# A minibinder interface with nuclear transport factor 2

Target, nuclear transport factor 2: MADKWLTTDEIEDNARSFIKHYYQVFDNDRPAVYKFYRDNSMMLWDTTPCHGATSIAEKLTSLPLPKVLHHIQGFDAMPSNDEGGVLVLVKGVLLRGETEPAMKFVQSFQLLPDGDGYFIFNDIFRMH

Starting minibinder: SDEEILEEIEEALEKINEIFDELNKIAAAIKRLLRKYAGDIKISAKLEKALKAVVKALFAYQKRDWVLKQAQRRLKQ

All structures and outcomes here came from computation, and none was measured in an experiment.

## The acidic helix and the surface around target W5

Trial 1 made the binder replacements K69→L/R73→Y. K69 had rested against target T8 and formed a salt bridge with target D9, while R73 had paired with target D9 and E12. Predicted binding was greatly reduced, so the starting design remained the parent sequence. The model could not place the variant reliably, but a likely cause was the removal of positive charge facing an acidic patch.

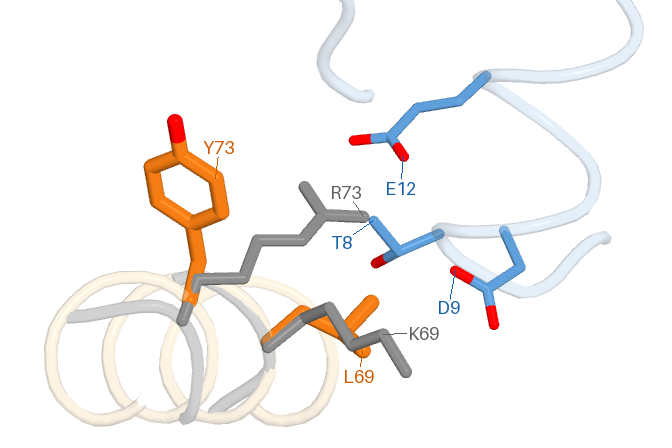
K69→L/R73→Y is overlaid on the parent's pose near target T8, D9 and E12, with old side chains gray, new ones orange and target residues blue. Only one of the repeated predictions is pictured each time, with dashes for its possible hydrogen bonds; the text counts only contacts that most of the models share.

Trial 2 tested N17→Q/L58→F. N17 had only grazed target T7, whereas L58 had lain against target W5. The variant was far inferior by the score and was dropped. No dependable structure of the complex emerged. Phenylalanine may have been too bulky beside the tryptophan, although its effect could not be separated from that of the glutamine.

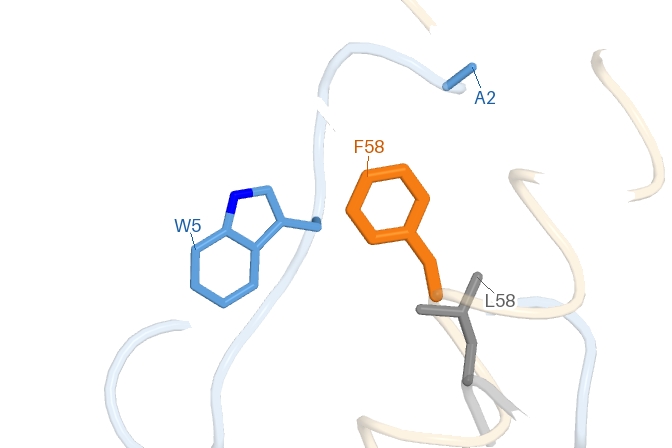
L58→F is shown with target A2 and W5.

Trial 3 combined L58→M/Q62→L. Like L58, Q62 had touched target W5; it had also contacted target I11 and P79 and hydrogen-bonded to the backbone of target L6. By the model, this design was much less likely to bind, and it was discarded. Its binding geometry was uncertain. A leucine side chain cannot form hydrogen bonds, so L62 may have left a target backbone group without a partner.

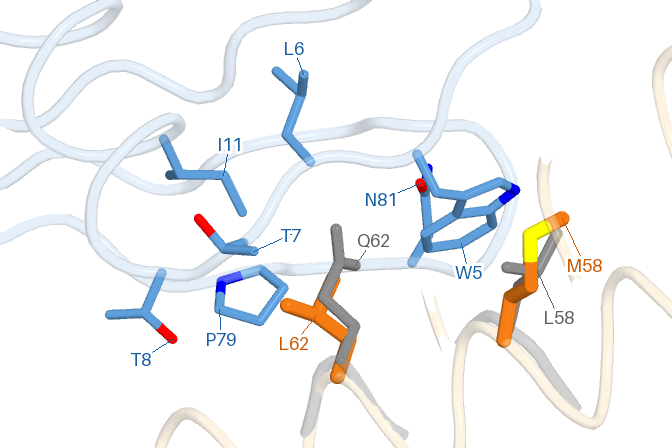
L58→M/Q62→L appears among target residues including W5, L6, I11 and P79.

Trial 4 introduced K69→Y/R73→I at the positions that had formed salt bridges with target D9 and E12. The modelled interface deteriorated, and the parent sequence stayed. Y69 lay against target T8, D9 and E12 and hydrogen-bonded to the last, while I73 found no lasting contact. Binder W66 also lost its hydrogen bond to the backbone of target A77. Together with trial 1, this suggested that neutral side chains were poor substitutes for the charged pair.

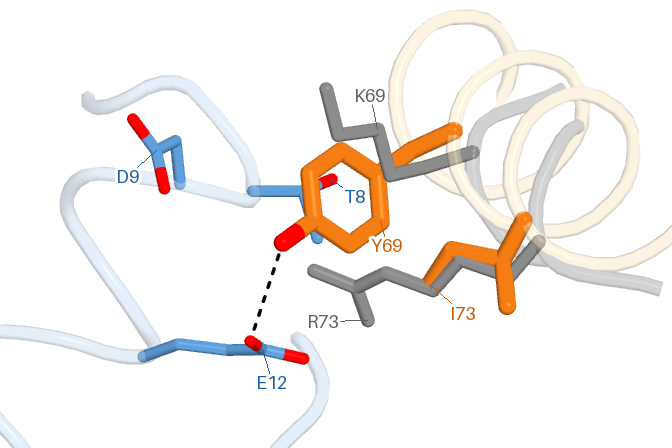
K69→Y/R73→I is drawn beside target T8, D9 and E12.

## Target W5 and the segment from A77 to D82

In trial 5, the replacements were L58→Y/W66→F. L58 had contacted target W5. W66 had covered target M78 and P79, hydrogen-bonded to the backbone of target A77, and used its own backbone to bond with target T8. The pair was predicted to be very harmful and was not kept. With no reliable placement, the cause remained open: phenylalanine lacks tryptophan's breadth and ring NH, and tyrosine may have crowded position 58.

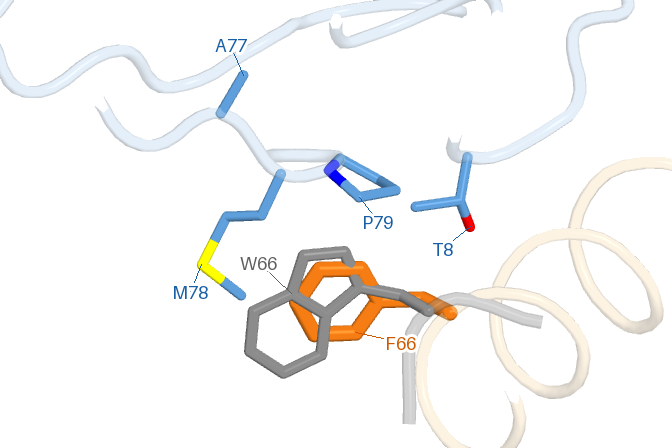
W66→F is shown with target T8, A77, M78 and P79.

Trial 6 applied N24→R/F59→H/R73→Y. N24 had touched target K4 and hydrogen-bonded to the backbone of target W5. F59 had spanned target W5 and P79 through D82, and R73 had paired with target D9 and E12. This variant was much inferior by the score, leaving the parent sequence in place. Its contacts could not be modelled with confidence, and with several parts of the interface altered, no single replacement could be blamed.

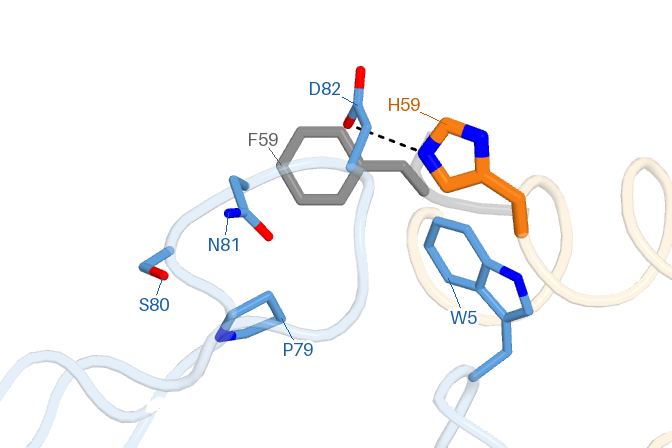
F59→H is pictured with target W5 and P79 through D82.

Trial 7 tested V55→N/R73→K. V55 had sat against target M1, W5 and D82, and R73 had bridged to target D9 and E12. Predicted binding was improved, and the variant became the parent sequence. N55 still touched target W5 and now hydrogen-bonded to it, while K73 kept only the salt bridge to target E12. The new hydrogen bond was a plausible source of the gain, since tryptophan offers polar groups as well as a nonpolar face, but neither replacement was tested alone.

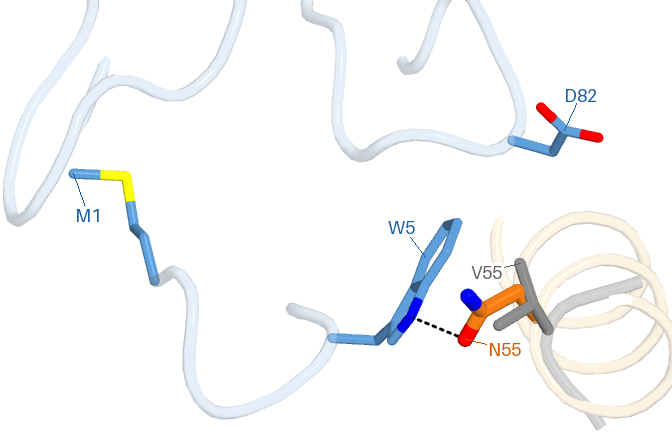
V55→N is shown near target M1, W5 and D82.

Trial 8 made F59→S/A60→G. F59 had contacted target W5 and P79 through D82, while A60 had no persistent partner on the target. The design was less likely to bind, by the model, and was set aside. S59 touched target W5 and D82 and hydrogen-bonded to the latter, which also gained a salt bridge from binder K63. These polar contacts perhaps failed to offset the lost packing on target P79 through N81, or glycine may have loosened the helix.

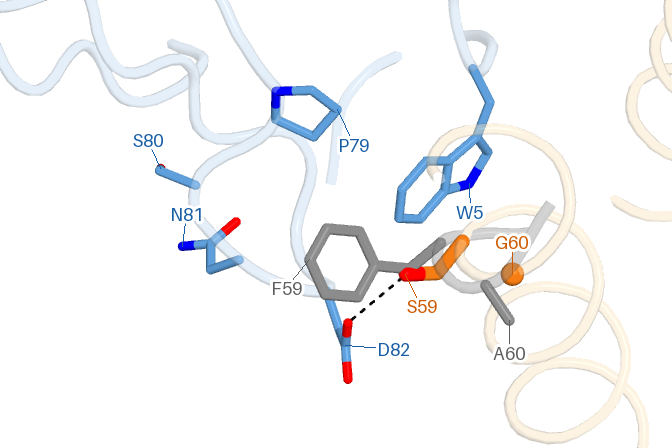
F59→S/A60→G appears with target W5 and P79 through D82.

## Around target T7 and T8

Trial 9 introduced K63→Y/Q70→N. K63 had only brushed target P79, and Q70 had been in similarly faint contact with target T8 and E12. The modelled interface deteriorated sharply, so neither replacement was retained. Neither new side chain engaged the target steadily, and the contacts did not explain so large a loss.

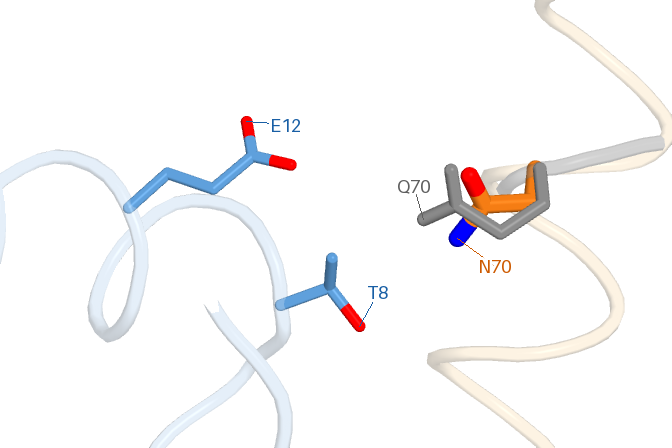
Q70→N is drawn with target T8 and E12.

Trial 10 combined N17→D/K31→A/W66→S. In this parent sequence, N17 had grazed target T7 and K31 had no stable target contact. W66 had hydrogen-bonded to target T8 and A77 and covered target M78 and P79. Predicted binding was severely reduced, and the variant was dropped. The model found no convincing arrangement for it. Losing the large ring was a likely contributor, consistent with trial 5, though W66 was never replaced alone.

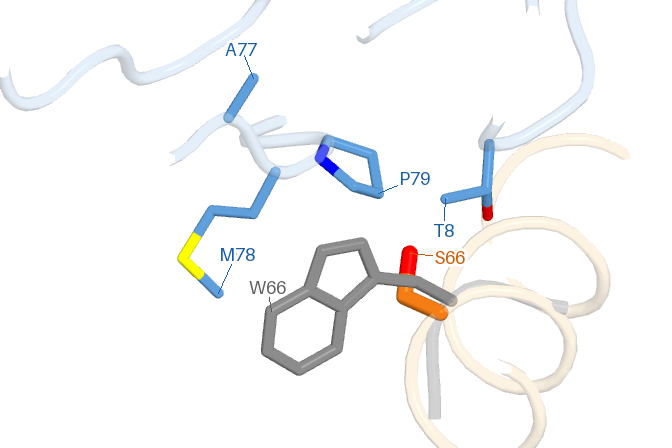
W66→S is overlaid on the parent's pose beside target T8, A77, M78 and P79.

Trial 11 applied N17→K/F20→M/D65→H. N17 had lightly touched target T7, F20 had leaned on target L6 and T7, and D65 had hydrogen-bonded to the backbone and side chain of target T8. The result was superior by the score and became the parent sequence. K17 now rested on target T7, and M20 on target W5 and L6. H65 preserved the hydrogen bonding while also fitting against target T7 and T8. Extra packing with the polar contacts intact may have explained the gain, which belonged to the set as a whole.

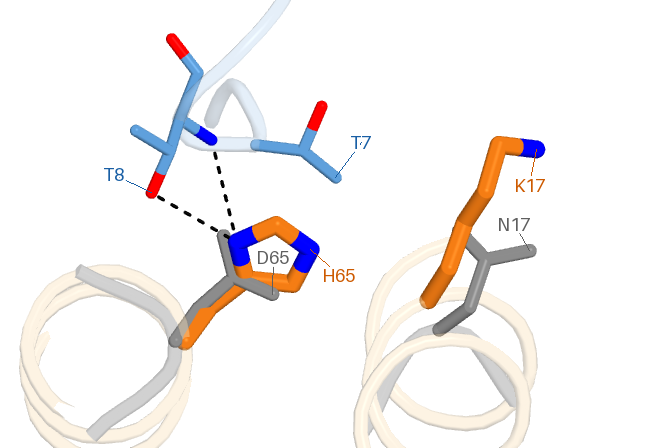
N17→K/D65→H is shown with target T7 and T8.

## The edges of the interface and the contacts with target W5

Trial 12 tested A27→L/K73→R. A27 had made no sustained target contact, and K73 had paired with target E12. The replacements were predicted to be helpful, and both entered the parent sequence. The restored R73 again reached target D9 as well as E12, while L27 only skimmed target A2, D3 and W5. Binder N55 gained contact with target M1, and binder W66 lost its hydrogen bond to target A77. Arginine's broad charged group probably suited the two carboxylates better than lysine did, although leucine may also have contributed.

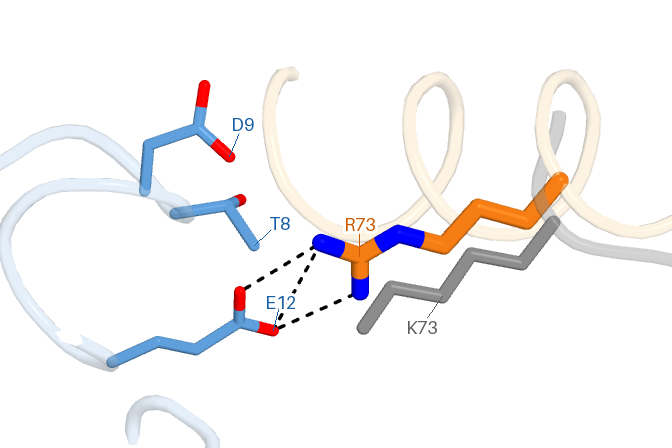
K73→R is pictured beside target T8, D9 and E12.

In trial 13, A29→E/A60→G changed two alanines that had no steady contact with the target. Predicted binding was essentially unchanged, and the parent sequence was kept. The new residues also stayed out of the interface, which probably explained the tolerance.

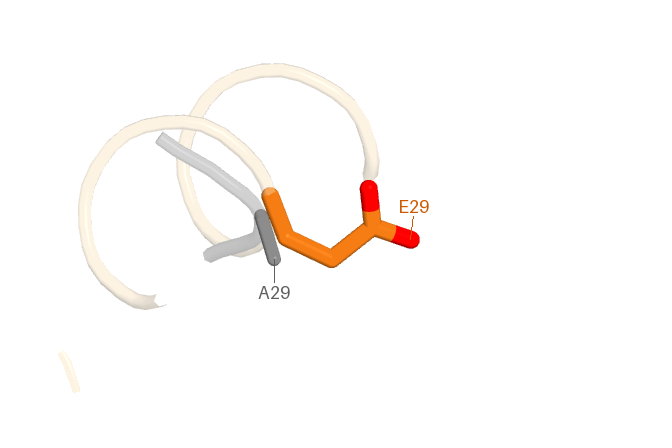
A29→E is shown with no target residue near enough to draw.

Trial 14 made S1→G/F59→S. S1 had no lasting target contact, and F59 in this parent sequence had touched target W5, N81 and D82. The pair was predicted to be harmless but was not carried forward. S59 contacted target W5 and hydrogen-bonded to target D82, which again formed a salt bridge with binder K63. Binder N24 lost its packing against target W5. The contrast with trial 8 may have arisen because F59 had already lost contact with target P79 and S80, or because A60 was retained this time.

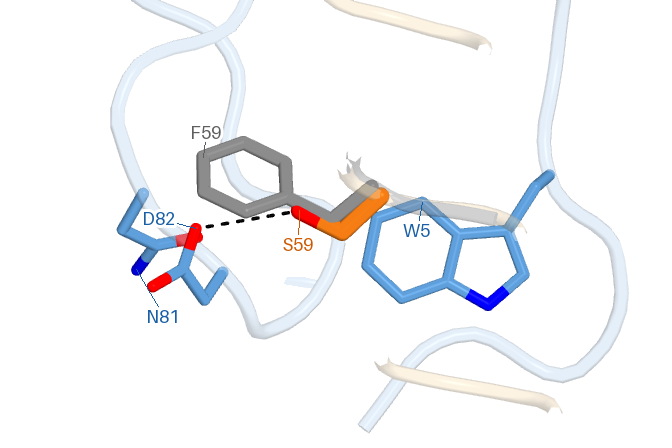
F59→S appears with target W5, N81 and D82.

Trial 15 introduced M20→L/L58→E. Both old residues had lain against target W5, and M20 had also touched target L6. The variant was inferior by the score and was discarded. L20 contacted target T7 instead, while E58 remained against target W5. Binder F59 regained target P79 and S80, and binder W66 its bond to target A77, but binder N55 lost target M1. Placing a charge against the tryptophan while withdrawing methionine from it probably outweighed the recovered contacts.

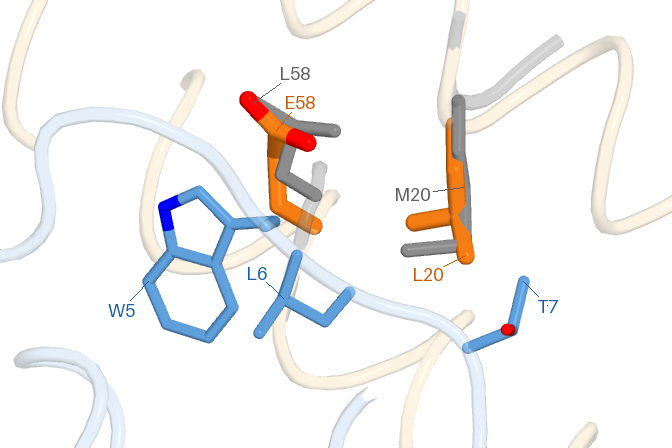
M20→L/L58→E is drawn with target W5, L6 and T7.

Trial 16 tested I5→A/K63→Q, at positions that had no persistent target contact in the parent sequence. By the model, the variant was about as likely to bind, and the parent sequence stood. Neither new residue engaged the target, and the loss of binder N24's packing against target W5 apparently cost little.

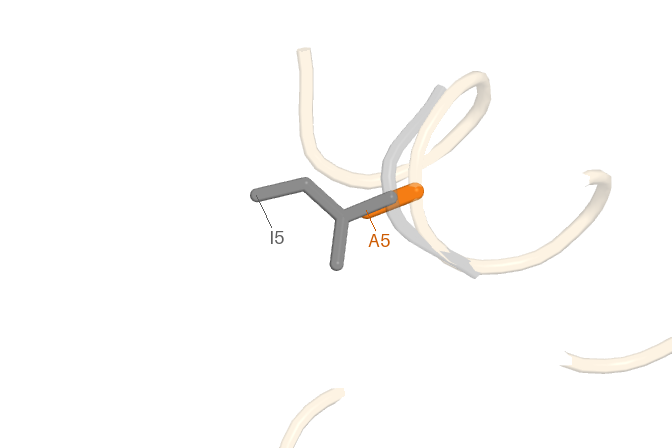
I5→A is shown without target residues, as none lay close enough.

## The whole interface

The best design came from trial 12 and carried N17→K/F20→M/A27→L/V55→N/D65→H, with position 73 back at its original arginine. It was far superior to the start by the score, and its interface was predicted with confidence.

Final sequence: SDEEILEEIEEALEKIKEIMDELNKILAAIKRLLRKYAGDIKISAKLEKALKAVNKALFAYQKRHWVLKQAQRRLKQ

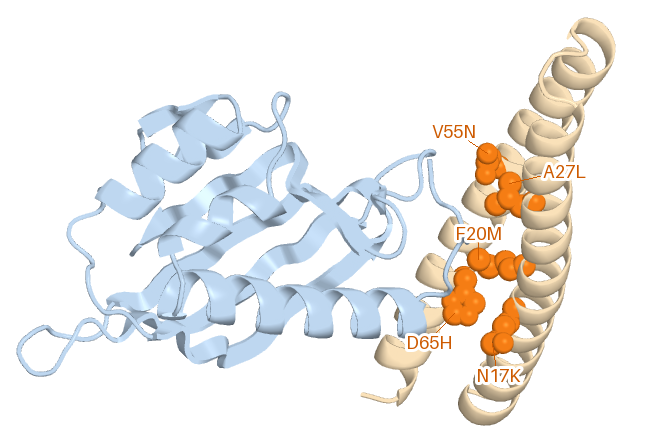
The final complex shows the target in pale blue and the binder in pale orange, with side chains that differ from the start as orange spheres.

The predictions favored a binder that surrounded target W5 with nonpolar side chains, M20 and L58, and with hydrogen-bonding amides: N24 and N55 bonded to that residue, and Q62 to the backbone of target L6. They also favored K17 and H65 against target T7, with H65 bonding to target T8, and the large W66 ring over target M78 and P79. Positive K69 and R73 suited the acidic patch at target D9 and E12. Binder position 59 accepted serine in one setting, and several positions outside the interface tolerated change.

Because replacements came in groups, these preferences were inferences. The predictions argued against neutralizing binder positions 69 and 73, shrinking W66, making position 62 nonpolar, or putting an aromatic or acidic side chain at position 58.